The target is a CheW-like domain-containing protein from Oxalobacteraceae; the sequence used may be one domain of it. CheW-like domains are best known from bacterial chemotaxis, where they help couple receptors to a kinase. The site combines three chemical demands: a greasy surface of isoleucine, valine, leucine and alanine, several basic side chains around it, and a stretch of strand whose backbone is free to hydrogen-bond. A binder must bury the first, neutralize the second and pair with the third, all with one small surface. No binding has been measured here: structures and outcomes alike are computed.

The target chain: MKLIEFKCQDHRFGLPIACVRRALLSAQPTVLPGAPEVVLGVLNIGSEVITIIDFRRRIGLPGGAIDTSQRLIIVELANCSVGFLVDDVLGITDRDVCGLADVPQQLAGADFVKAIIRLDDGLCIILDPERFLFEDEIALLRNALGAA

The starting binder, a 93-residue miniprotein: SERLEAIFERARELLGEELKDDEEILAELLDALEEMYDDILGDDDFNIWDMWIFNFGDDNFIALQKEDDDTYRFTLDLGDNLDVFTVTLDDND

Predicted complex (target, then binder):
């Protein structure tokens, strides 16, 4: 399983490399009034307006001011591209699927968790980026983008 | 830019030597490198990227990652193991 791996505080995450286009230095998004709280705003990237999601807020951590050590991971979804603000990009890996862990019951309701891989020094939480926004958040975002 | 051109020229040289007996694979990789290079040059955000990923063929990719001012890392997936090499520029030593 080929992944881009990144961290948020002390937690390691992975995205399937096939859906990732770029990792960029952090930048301050333009605020989008009416957008969901997990949406920091929008940026123009490669002539495309890309919605920027605060990964910390999505996983239940407090947000904060954007730091220059942070990165944006640009992800292509079925109908659009989005950017994830993450704490650091760790690199590209090929993880052995034979090390897959069961999803803990307390994470069973997290629709965006695709799998968890056990590592020697912890866990790698593999994400499904298509499920990263909830339906009510998508509706708020569409309305905010339409009003802008 | 001249730096990006030098990086890709050096990458083509390294691949040509490594894959000299695998002409069909080499040709596919060189075509992908050329498309990737054109994509990066066409992007106004070239100076702020940290990693660029170019997917091609059936689940293959080339990734280019800045490691420092003069060192760039290529990661290749040709359907099996990941191949990694680095390019170090010395134009201004």
């Amino acid at each position: 399983m080929k992944l881009i791996e990144f961290k948020c505080q002390d937690h390691r995450f992975g995205l399937p490399i096939a859906c990732v286009r770029r990792a960029l230095l952090s930048a301050q998004p333009t605020v989008l009034p009416g957008a969901p709280e997990v949406v920091l705003g929008v940026l123009n990237i490669g002539s495309e307006v890309i919605t920027i999601i605060d990964f910390r807020r999505r996983i239940g951590l407090p947000g904060g001011a954007i730091d220059t050590s942070q990165r944006l991971i640009i992800v292509e979804l079925a109908n659009c591209s989005v950017g994830f603000l993450v704490d650091d990009v760790l690199g590209i890996t090929d993880r052995d699927v034979c090390g897959l862990a069961d999803v803990p019951q307390q994470l069973a309701g997290a629709d965006f968790v695709k799998a968890i891989i056990r590592l020697d020094d912890g866990l790698c939480i593999i994400l499904d980026p298509e499920r990263f926004l909830f339906e009510d958040e998508i509706a708020l975002l569409r309305n905010a983008l339409g009003a802008a | 830019s001249e730096r990006l051109e030098a990086i890709f020229e050096r990458a083509r040289e390294l691949l040509g030597e490594e894959l000299k007996d695998d002409e069909e694979i080499l040709a596919e990789l060189l075509d992908a490198l050329e498309e990737m290079y054109d994509d990066i040059l066409g992007d106004d955000d070239f100076n702020i990227w940290d990693m660029w990923i170019f997917n091609f063929g059936d689940d293959n990719f080339i990734a280019l990652q800045k490691e420092d001012d003069d060192t760039y890392r290529f990661t290749l997936d040709l359907g099996d193991n990941l191949d990694v090499f680095t390019v170090t520029l010395d134009d201004n030593d």

The binder lays its first strand, residues 49 to 55, along target residues Arg21 to Leu25. Backbone hydrogen bonds from binder Ile48, Asp50, Met51 and Ile53 hold the two chains together. Binder Asp43, Asp50 and Asp77 form salt bridges with target Arg22, Arg71 and Lys2, while binder Phe61 and its neighbors cover target Ile17 and Ile92. Each candidate below is compared with the working design, the best one so far.

The first candidate carries p.Met51Ile/p.Ile53Val, both in the first strand. Met51 packs on target Ile4 and Ile92; Ile53 packs on Ile17, Val20 and Arg21. Both also hydrogen-bond through their backbones, to Ala23 and Arg21. Swap in the pair and the binder ends up, by prediction, a stronger binder, so both mutations are kept. Val53 retains all its predecessor's contacts, whereas Ile51 gives up Ile4 and Ile92 and rests on Ala23. These contacts do not explain the gain, and the two mutations cannot be credited separately.

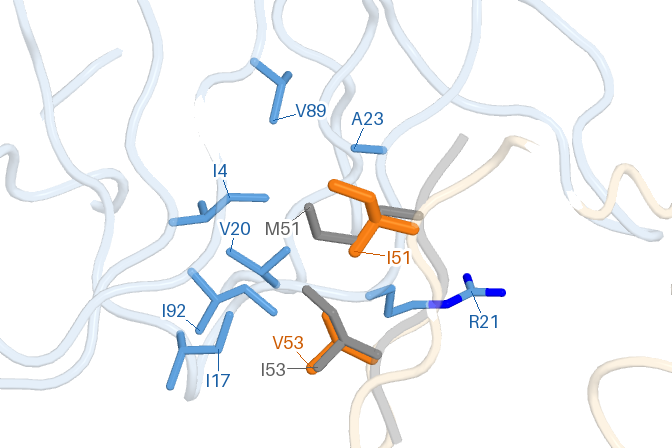
p.Met51Ile/p.Ile53Val, with old side chains gray, new ones orange and target residues, including Ile17, Val20, Ala23 and Ile92, blue. The close-ups each come from a single predicted structure, whose polar contacts are dashed; some don't hold up in repeat predictions, and the text doesn't count them.

Next comes p.Asn55His, at the far end of the same strand. The Asn55 side chain hydrogen-bonds to the backbone of target Ala18 and Val20 and packs on Ala18. Predicted outcome of p.Asn55His: it stabilizes the complex with the target, and histidine joins the working design. His55 hydrogen-bonds to the backbone of Ile17 and Val20 and still covers Ala18, while Phe61 loses its packing on Lys2. A plausible reason is that histidine keeps the polar function and adds a larger, aromatic surface.

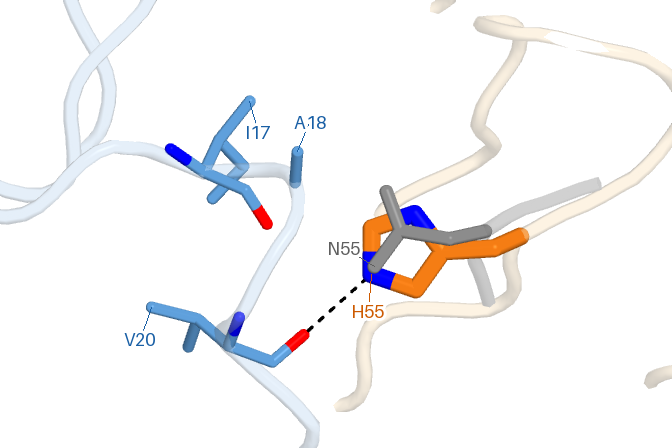
p.Asn55His beside target Ile17, Ala18 and Val20.

The next candidate joins p.Asp43His in a loop to p.His55Tyr in the strand. Asp43 forms the salt bridge with target Arg22; His55 has the contacts just described. It is the p.Asp43His/p.His55Tyr variant whose binding is assessed here, and that binding is predicted to be weaker than that of the working design, which stands. His43 sits near Arg22 and Gly46 with little real contact. Tyr55 keeps its hydrogen bonds and adds packing on Arg21, but neighboring Val53 loses Ile17. The lost charge pairing may contribute, though the two mutations cannot be told apart.

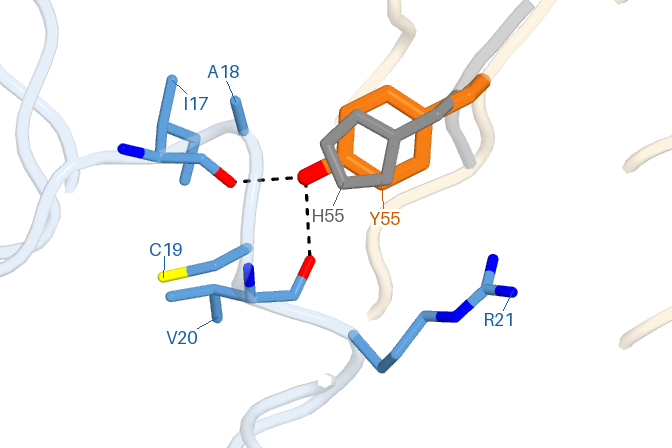
p.His55Tyr, with target Ile17, Ala18, Val20 and Arg21 nearby.

p.Asp80Tyr changes a loop residue whose backbone hydrogen-bonds to target Lys2. The predicted effect of p.Asp80Tyr on binding is neutral, and the mutation is not adopted. Tyr80 loses that hydrogen bond and only skirts Lys2 and Asp94, while Asp50 gains packing on Arg71. The aromatic ring finds no firm surface here, which may be why its size brings no benefit.

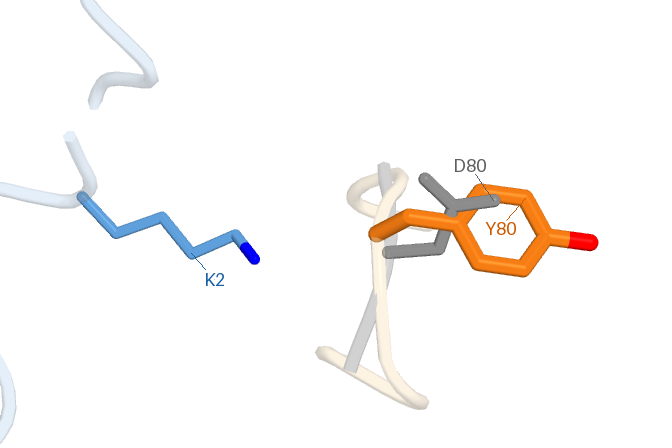
p.Asp80Tyr near target Lys2.

p.Asp45Glu lengthens an acidic loop side chain that lies close to target Ile45 and Gly46 without settling on either. Swap in p.Asp45Glu and the binder ends up, in the model, binding just like the working design, which is left as it was. Glu45 comes near Asn44 as well, but again only loosely. The charge is the same and no new partner is engaged, so little change would be expected.

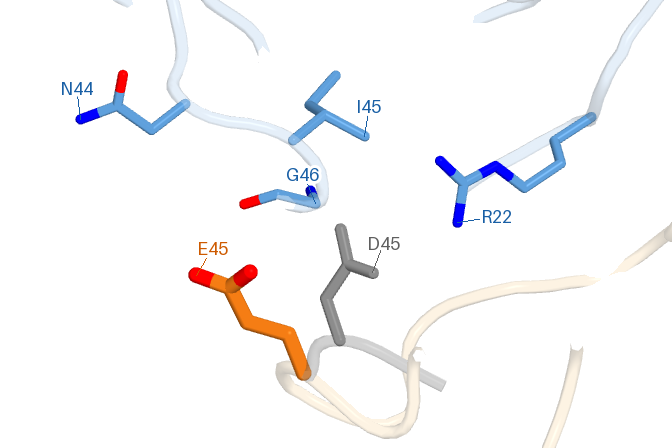
p.Asp45Glu, with target Arg22, Asn44, Ile45 and Gly46.

p.Trp49Phe trims the large aromatic residue that opens the first strand, where Trp49 makes only slight contact with target Ala23 and Leu24. Predicted outcome of p.Trp49Phe: it leaves the strength of the complex unchanged, and tryptophan stays. Phe49 is just as loosely placed. Nearby, Ile48 gains packing on Leu25, and Asp50 on Ala23 and Arg71. One aromatic ring replaces another at a spot where neither is buried against the target, which fits the result.

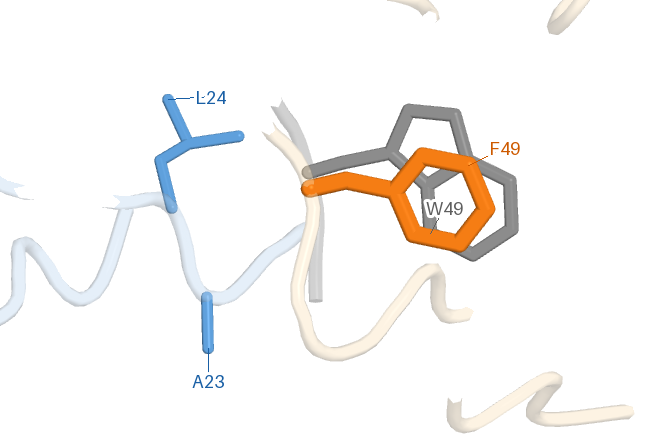
p.Trp49Phe near target Ala23 and Leu24.

p.Phe61Ile alters the second strand, where Phe61 packs on target Ile17 and Ile92. It is the p.Phe61Ile variant whose binding is assessed here, and that binding is predicted to be on par with that of the working design, which keeps its phenylalanine. Ile61 still covers Ile17 but not Ile92. His55 loses its hydrogen bond to the backbone of Ile17, and Ile48 gains packing on Leu25. Both side chains are hydrophobic, which may be enough at this position.

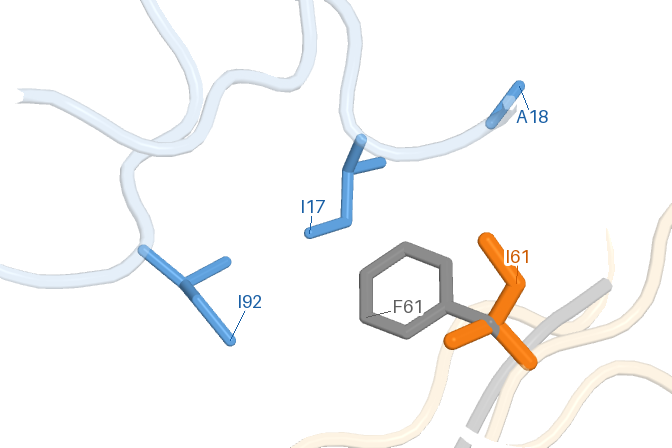
p.Phe61Ile, with target Ile17, Ala18 and Ile92.

p.Asp45Tyr returns to the loosely placed loop aspartate near target Ile45 and Gly46, this time with a large aromatic replacement. The predicted effect of p.Asp45Tyr on binding is neutral, and aspartate remains. Tyr45 does pack on Leu24 and Ile45, yet this added contact brings no predicted gain. The contacts alone do not say what offsets it.

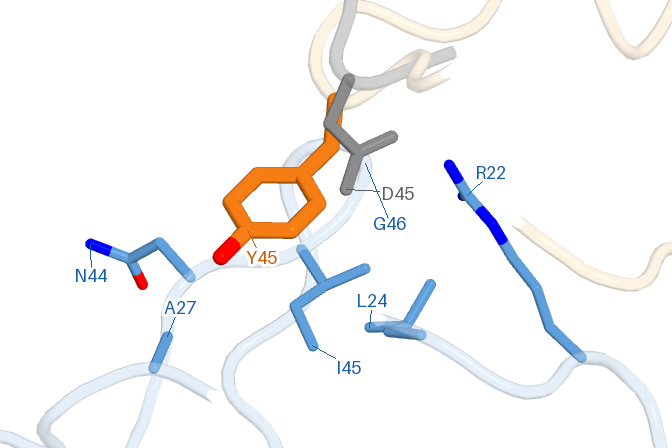
p.Asp45Tyr among target Leu24, Asn44, Ile45 and Gly46.

p.Ile51Trp places a much larger side chain in the middle of the first strand. Ile51 packs on target Ala23 and hydrogen-bonds to it through the backbone. Swap in p.Ile51Trp and the binder ends up, by prediction, a weaker binder, so isoleucine stays. Trp51 keeps both contacts and also reaches Val89, Gly91 and Ile92, while Thr75 and Leu82 gain packing on Ile92 and Thr93. The contact list grows, so it does not explain the loss; a cost of fitting so bulky a side chain is possible, but not visible here.

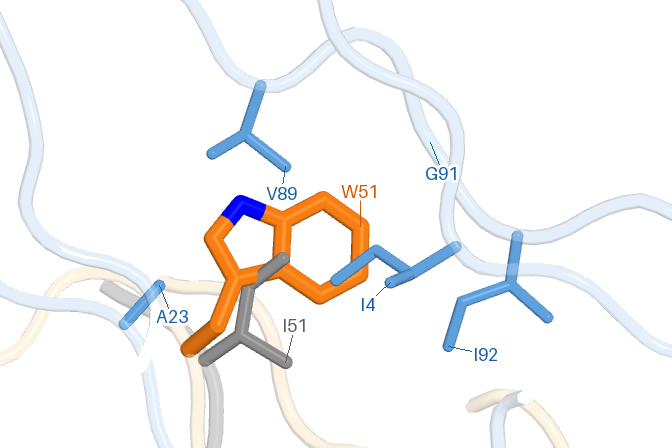
p.Ile51Trp, with target Ala23, Val89, Gly91 and Ile92.

p.Asp80Gln revisits the loop residue whose backbone hydrogen-bonds to target Lys2, removing its negative charge. Predicted outcome of p.Asp80Gln: it leaves the complex no stronger and no weaker, and the working design is retained. Gln80 makes the same backbone hydrogen bond. Since the side chain has no steady contact of its own, its identity appears to matter little.

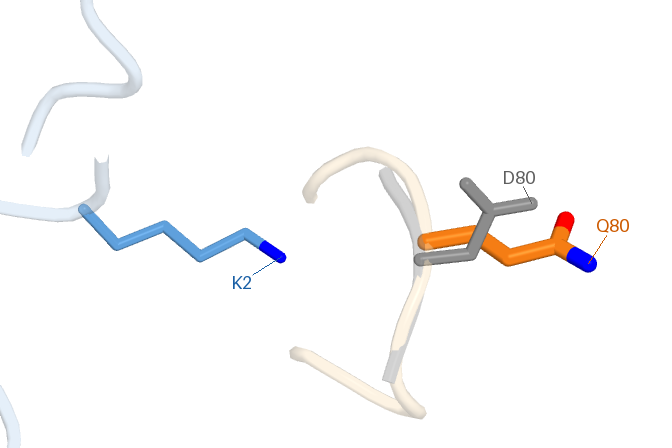
p.Asp80Gln near target Lys2.

p.Asn60Asp adds a negative charge in the second strand, at a residue with no steady target contact. It is the p.Asn60Asp variant whose binding is assessed here, and that binding is predicted to be on par with that of the working design, which continues unaltered. Asp60 touches nothing on the target either. Elsewhere, Asp50 gains packing on Arg71 and Asp80 loses its hydrogen bond to Lys2. A side chain this far from the target has little direct means of changing binding.

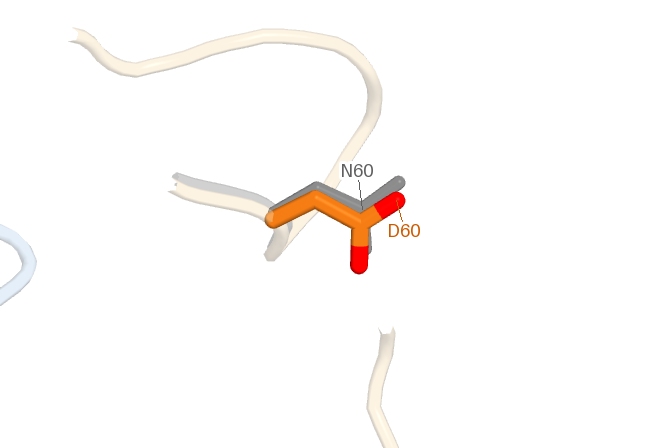
p.Asn60Asp, with no target residue close enough to be drawn.

p.Val53Ala shortens a first-strand side chain that packs on target Ile17, Val20 and Arg21. The predicted effect of p.Val53Ala on binding is detrimental, and valine is kept. Ala53 preserves the backbone hydrogen bond to Arg21 and some packing there, but no longer covers Ile17 or Val20. The likely reason is size: alanine is too small to fill the hydrophobic space that valine occupies.

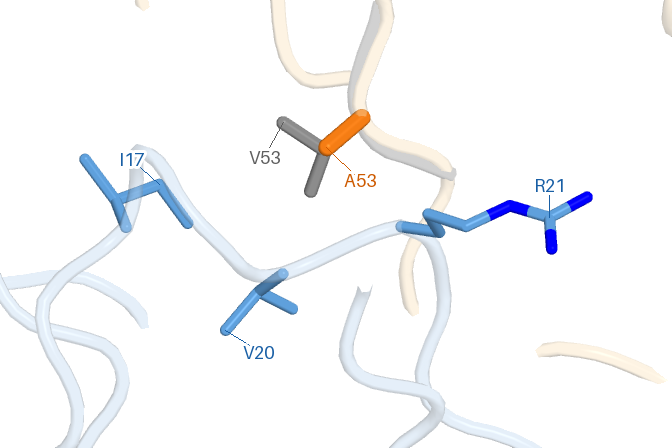
p.Val53Ala beside target Ile17, Val20 and Arg21.

p.Trp49Gly goes back to the start of the first strand and removes the side chain that lies loosely near target Ala23 and Leu24. Swap in p.Trp49Gly and the binder ends up, by prediction, a stronger binder; glycine enters the working design. The neighbors rearrange. Ile48 exchanges its backbone pairing with Leu25 for a backbone hydrogen bond to Arg71. Asp50 gives up its backbone pairing with Ala23, but its side chain now hydrogen-bonds to the backbone of Leu25 and it packs on Leu24. Removing a bulky, poorly used side chain may give this segment room to settle differently.

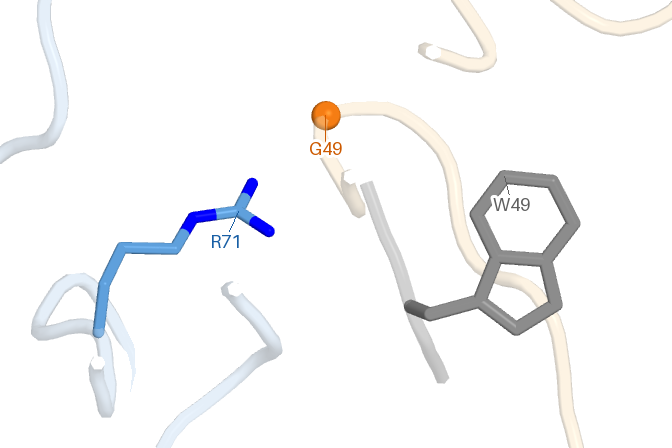
p.Trp49Gly near target Arg71, with the old binder laid onto the new pose.

p.Ile48Asp tests the loop residue just before that glycine, which holds target Arg71 through its backbone. Predicted outcome of p.Ile48Asp: it leaves the stability of the complex unchanged, and isoleucine remains. Asp48 makes the same backbone hydrogen bond, and Leu82 gains packing on Thr93. The contact does not depend on the side chain, which probably explains why even a change from greasy to charged passes quietly.

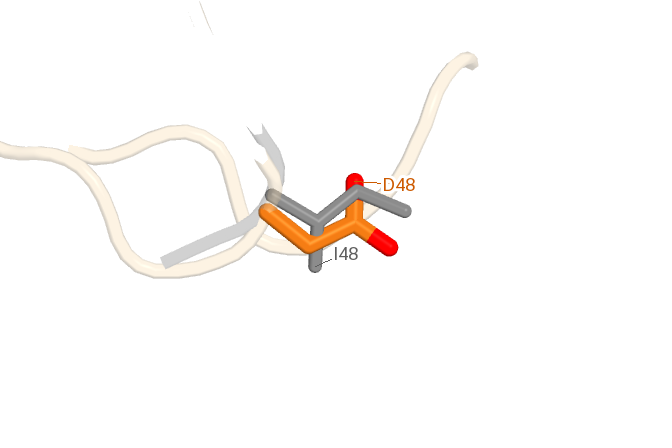
p.Ile48Asp, with no target residue close enough to be drawn.

p.Ile48Val makes a far milder change at the same residue, with the same backbone hydrogen bond to target Arg71 at stake. It is the p.Ile48Val variant whose binding is assessed here, and that binding is predicted to be on par with that of the working design, which is not replaced. Val48 keeps the hydrogen bond, while Phe61 gains packing on Lys2 and Leu82 on Thr93. Again the side chain itself has no steady target contact to improve.

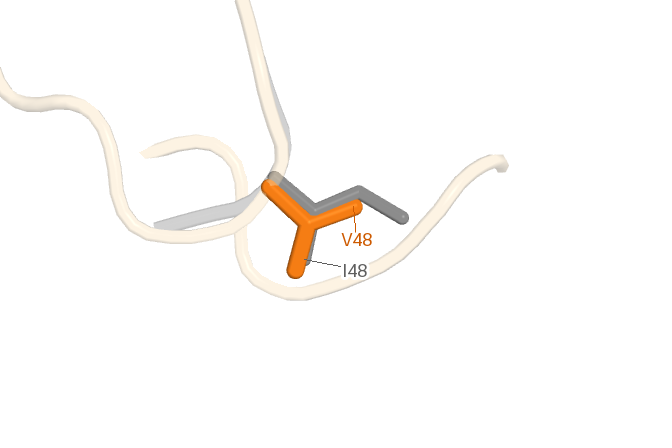
p.Ile48Val, with no target residue close enough to be drawn.

The next candidate combines p.Asp43Asn in the loop with p.Ile51Tyr in the first strand. Asp43 forms the salt bridge with target Arg22; Ile51 pairs with and packs on Ala23. The predicted effect of p.Asp43Asn/p.Ile51Tyr on binding is neutral, and neither mutation is carried forward. Asn43 loses the salt bridge, while Tyr51 keeps its Ala23 contacts and adds Val89, Gly91 and Ile92; Leu82 also gains Thr93. The added packing may offset the lost charge pairing, but the pair cannot settle that.

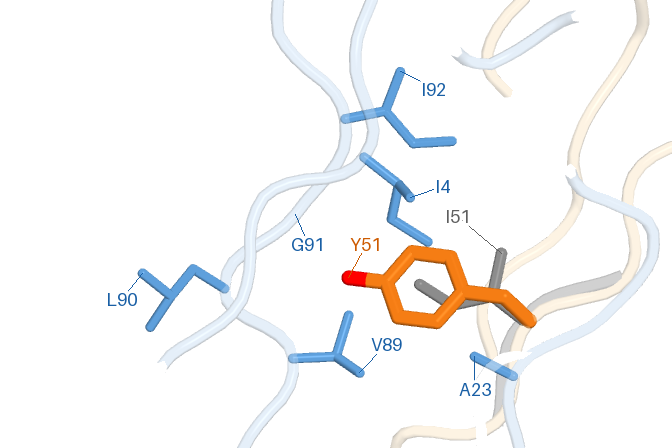
p.Ile51Tyr, with target Ala23, Val89, Gly91 and Ile92 nearby.

p.Ile48Gln puts a polar, uncharged side chain on the loop residue whose backbone holds target Arg71. Swap in p.Ile48Gln and the binder ends up, in the model, binding just like the working design, and isoleucine is retained. Gln48 repeats the backbone hydrogen bond, and Leu82 again gains packing on Thr93. The simplest inference is the same as before: the backbone does the work here.

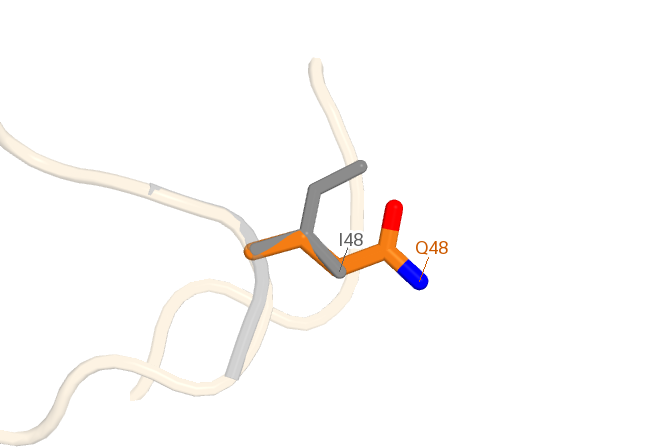
p.Ile48Gln, with no target residue close enough to be drawn.

p.Ala63Tyr enlarges a small second-strand residue that sits near target Ile92 with little contact. Predicted outcome of p.Ala63Tyr: it destabilizes the complex with the target, and alanine stays. Tyr63 packs on Ile17 and Ile92, and Phe61 gains Ala18. In exchange, His55 loses its hydrogen bond to the backbone of Ile17 and its packing on Ala18, and Ile51 loses Ala23. The large ring probably crowds neighbors that were already well placed.

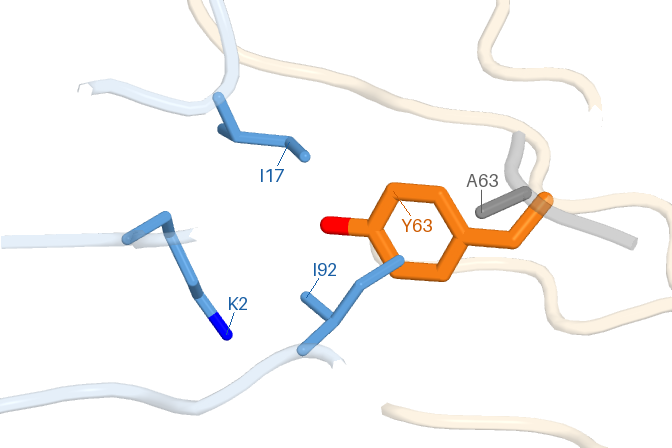
p.Ala63Tyr, with target Lys2, Ile17 and Ile92.

The best design is therefore the starting binder with p.Trp49Gly, p.Met51Ile, p.Ile53Val and p.Asn55His. It is predicted to bind far better than the start, with a confidently modelled interface.

The final binder: SERLEAIFERARELLGEELKDDEEILAELLDALEEMYDDILGDDDFNIGDIWVFHFGDDNFIALQKEDDDTYRFTLDLGDNLDVFTVTLDDND

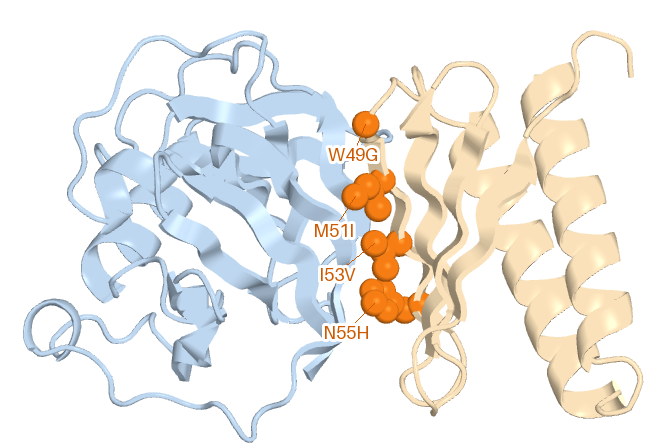
The whole final complex, with the target pale blue, the binder pale orange and the side chains that differ from the start shown as orange spheres.

What this target wants, as far as the predictions show, is a well-fitted first strand. Position 53 favors a hydrophobic side chain large enough to cover Ile17 and Val20; valine serves, and alanine falls short. Position 55 favors histidine over asparagine, with a side chain that hydrogen-bonds to the target backbone; tyrosine looks less suitable, though it was tried only alongside the loss of Asp43. Position 51 suits isoleucine, while tryptophan is disfavored despite its extra contacts, and tyrosine held level only in combination. At position 49, glycine is favored over a bulky aromatic that finds no firm contact.

Around the strand, acids answer the basic side chains: Asp50 meets Arg71, Asp77 meets Lys2 and Asp43 meets Arg22. The first two were never varied, and the value of Asp43 remains uncertain, because its replacements always came with a second mutation. Position 61 accepts phenylalanine or isoleucine, so a hydrophobic side chain seems to be what counts, while position 63 is better kept small than filled with tyrosine. Positions 45, 48, 60 and 80 tolerate every change tried, which makes them poor places to seek affinity but possible places to adjust other properties. Above all, the predictions favor avoiding bulk that displaces well-placed neighbors: more contact is not, by itself, a better fit.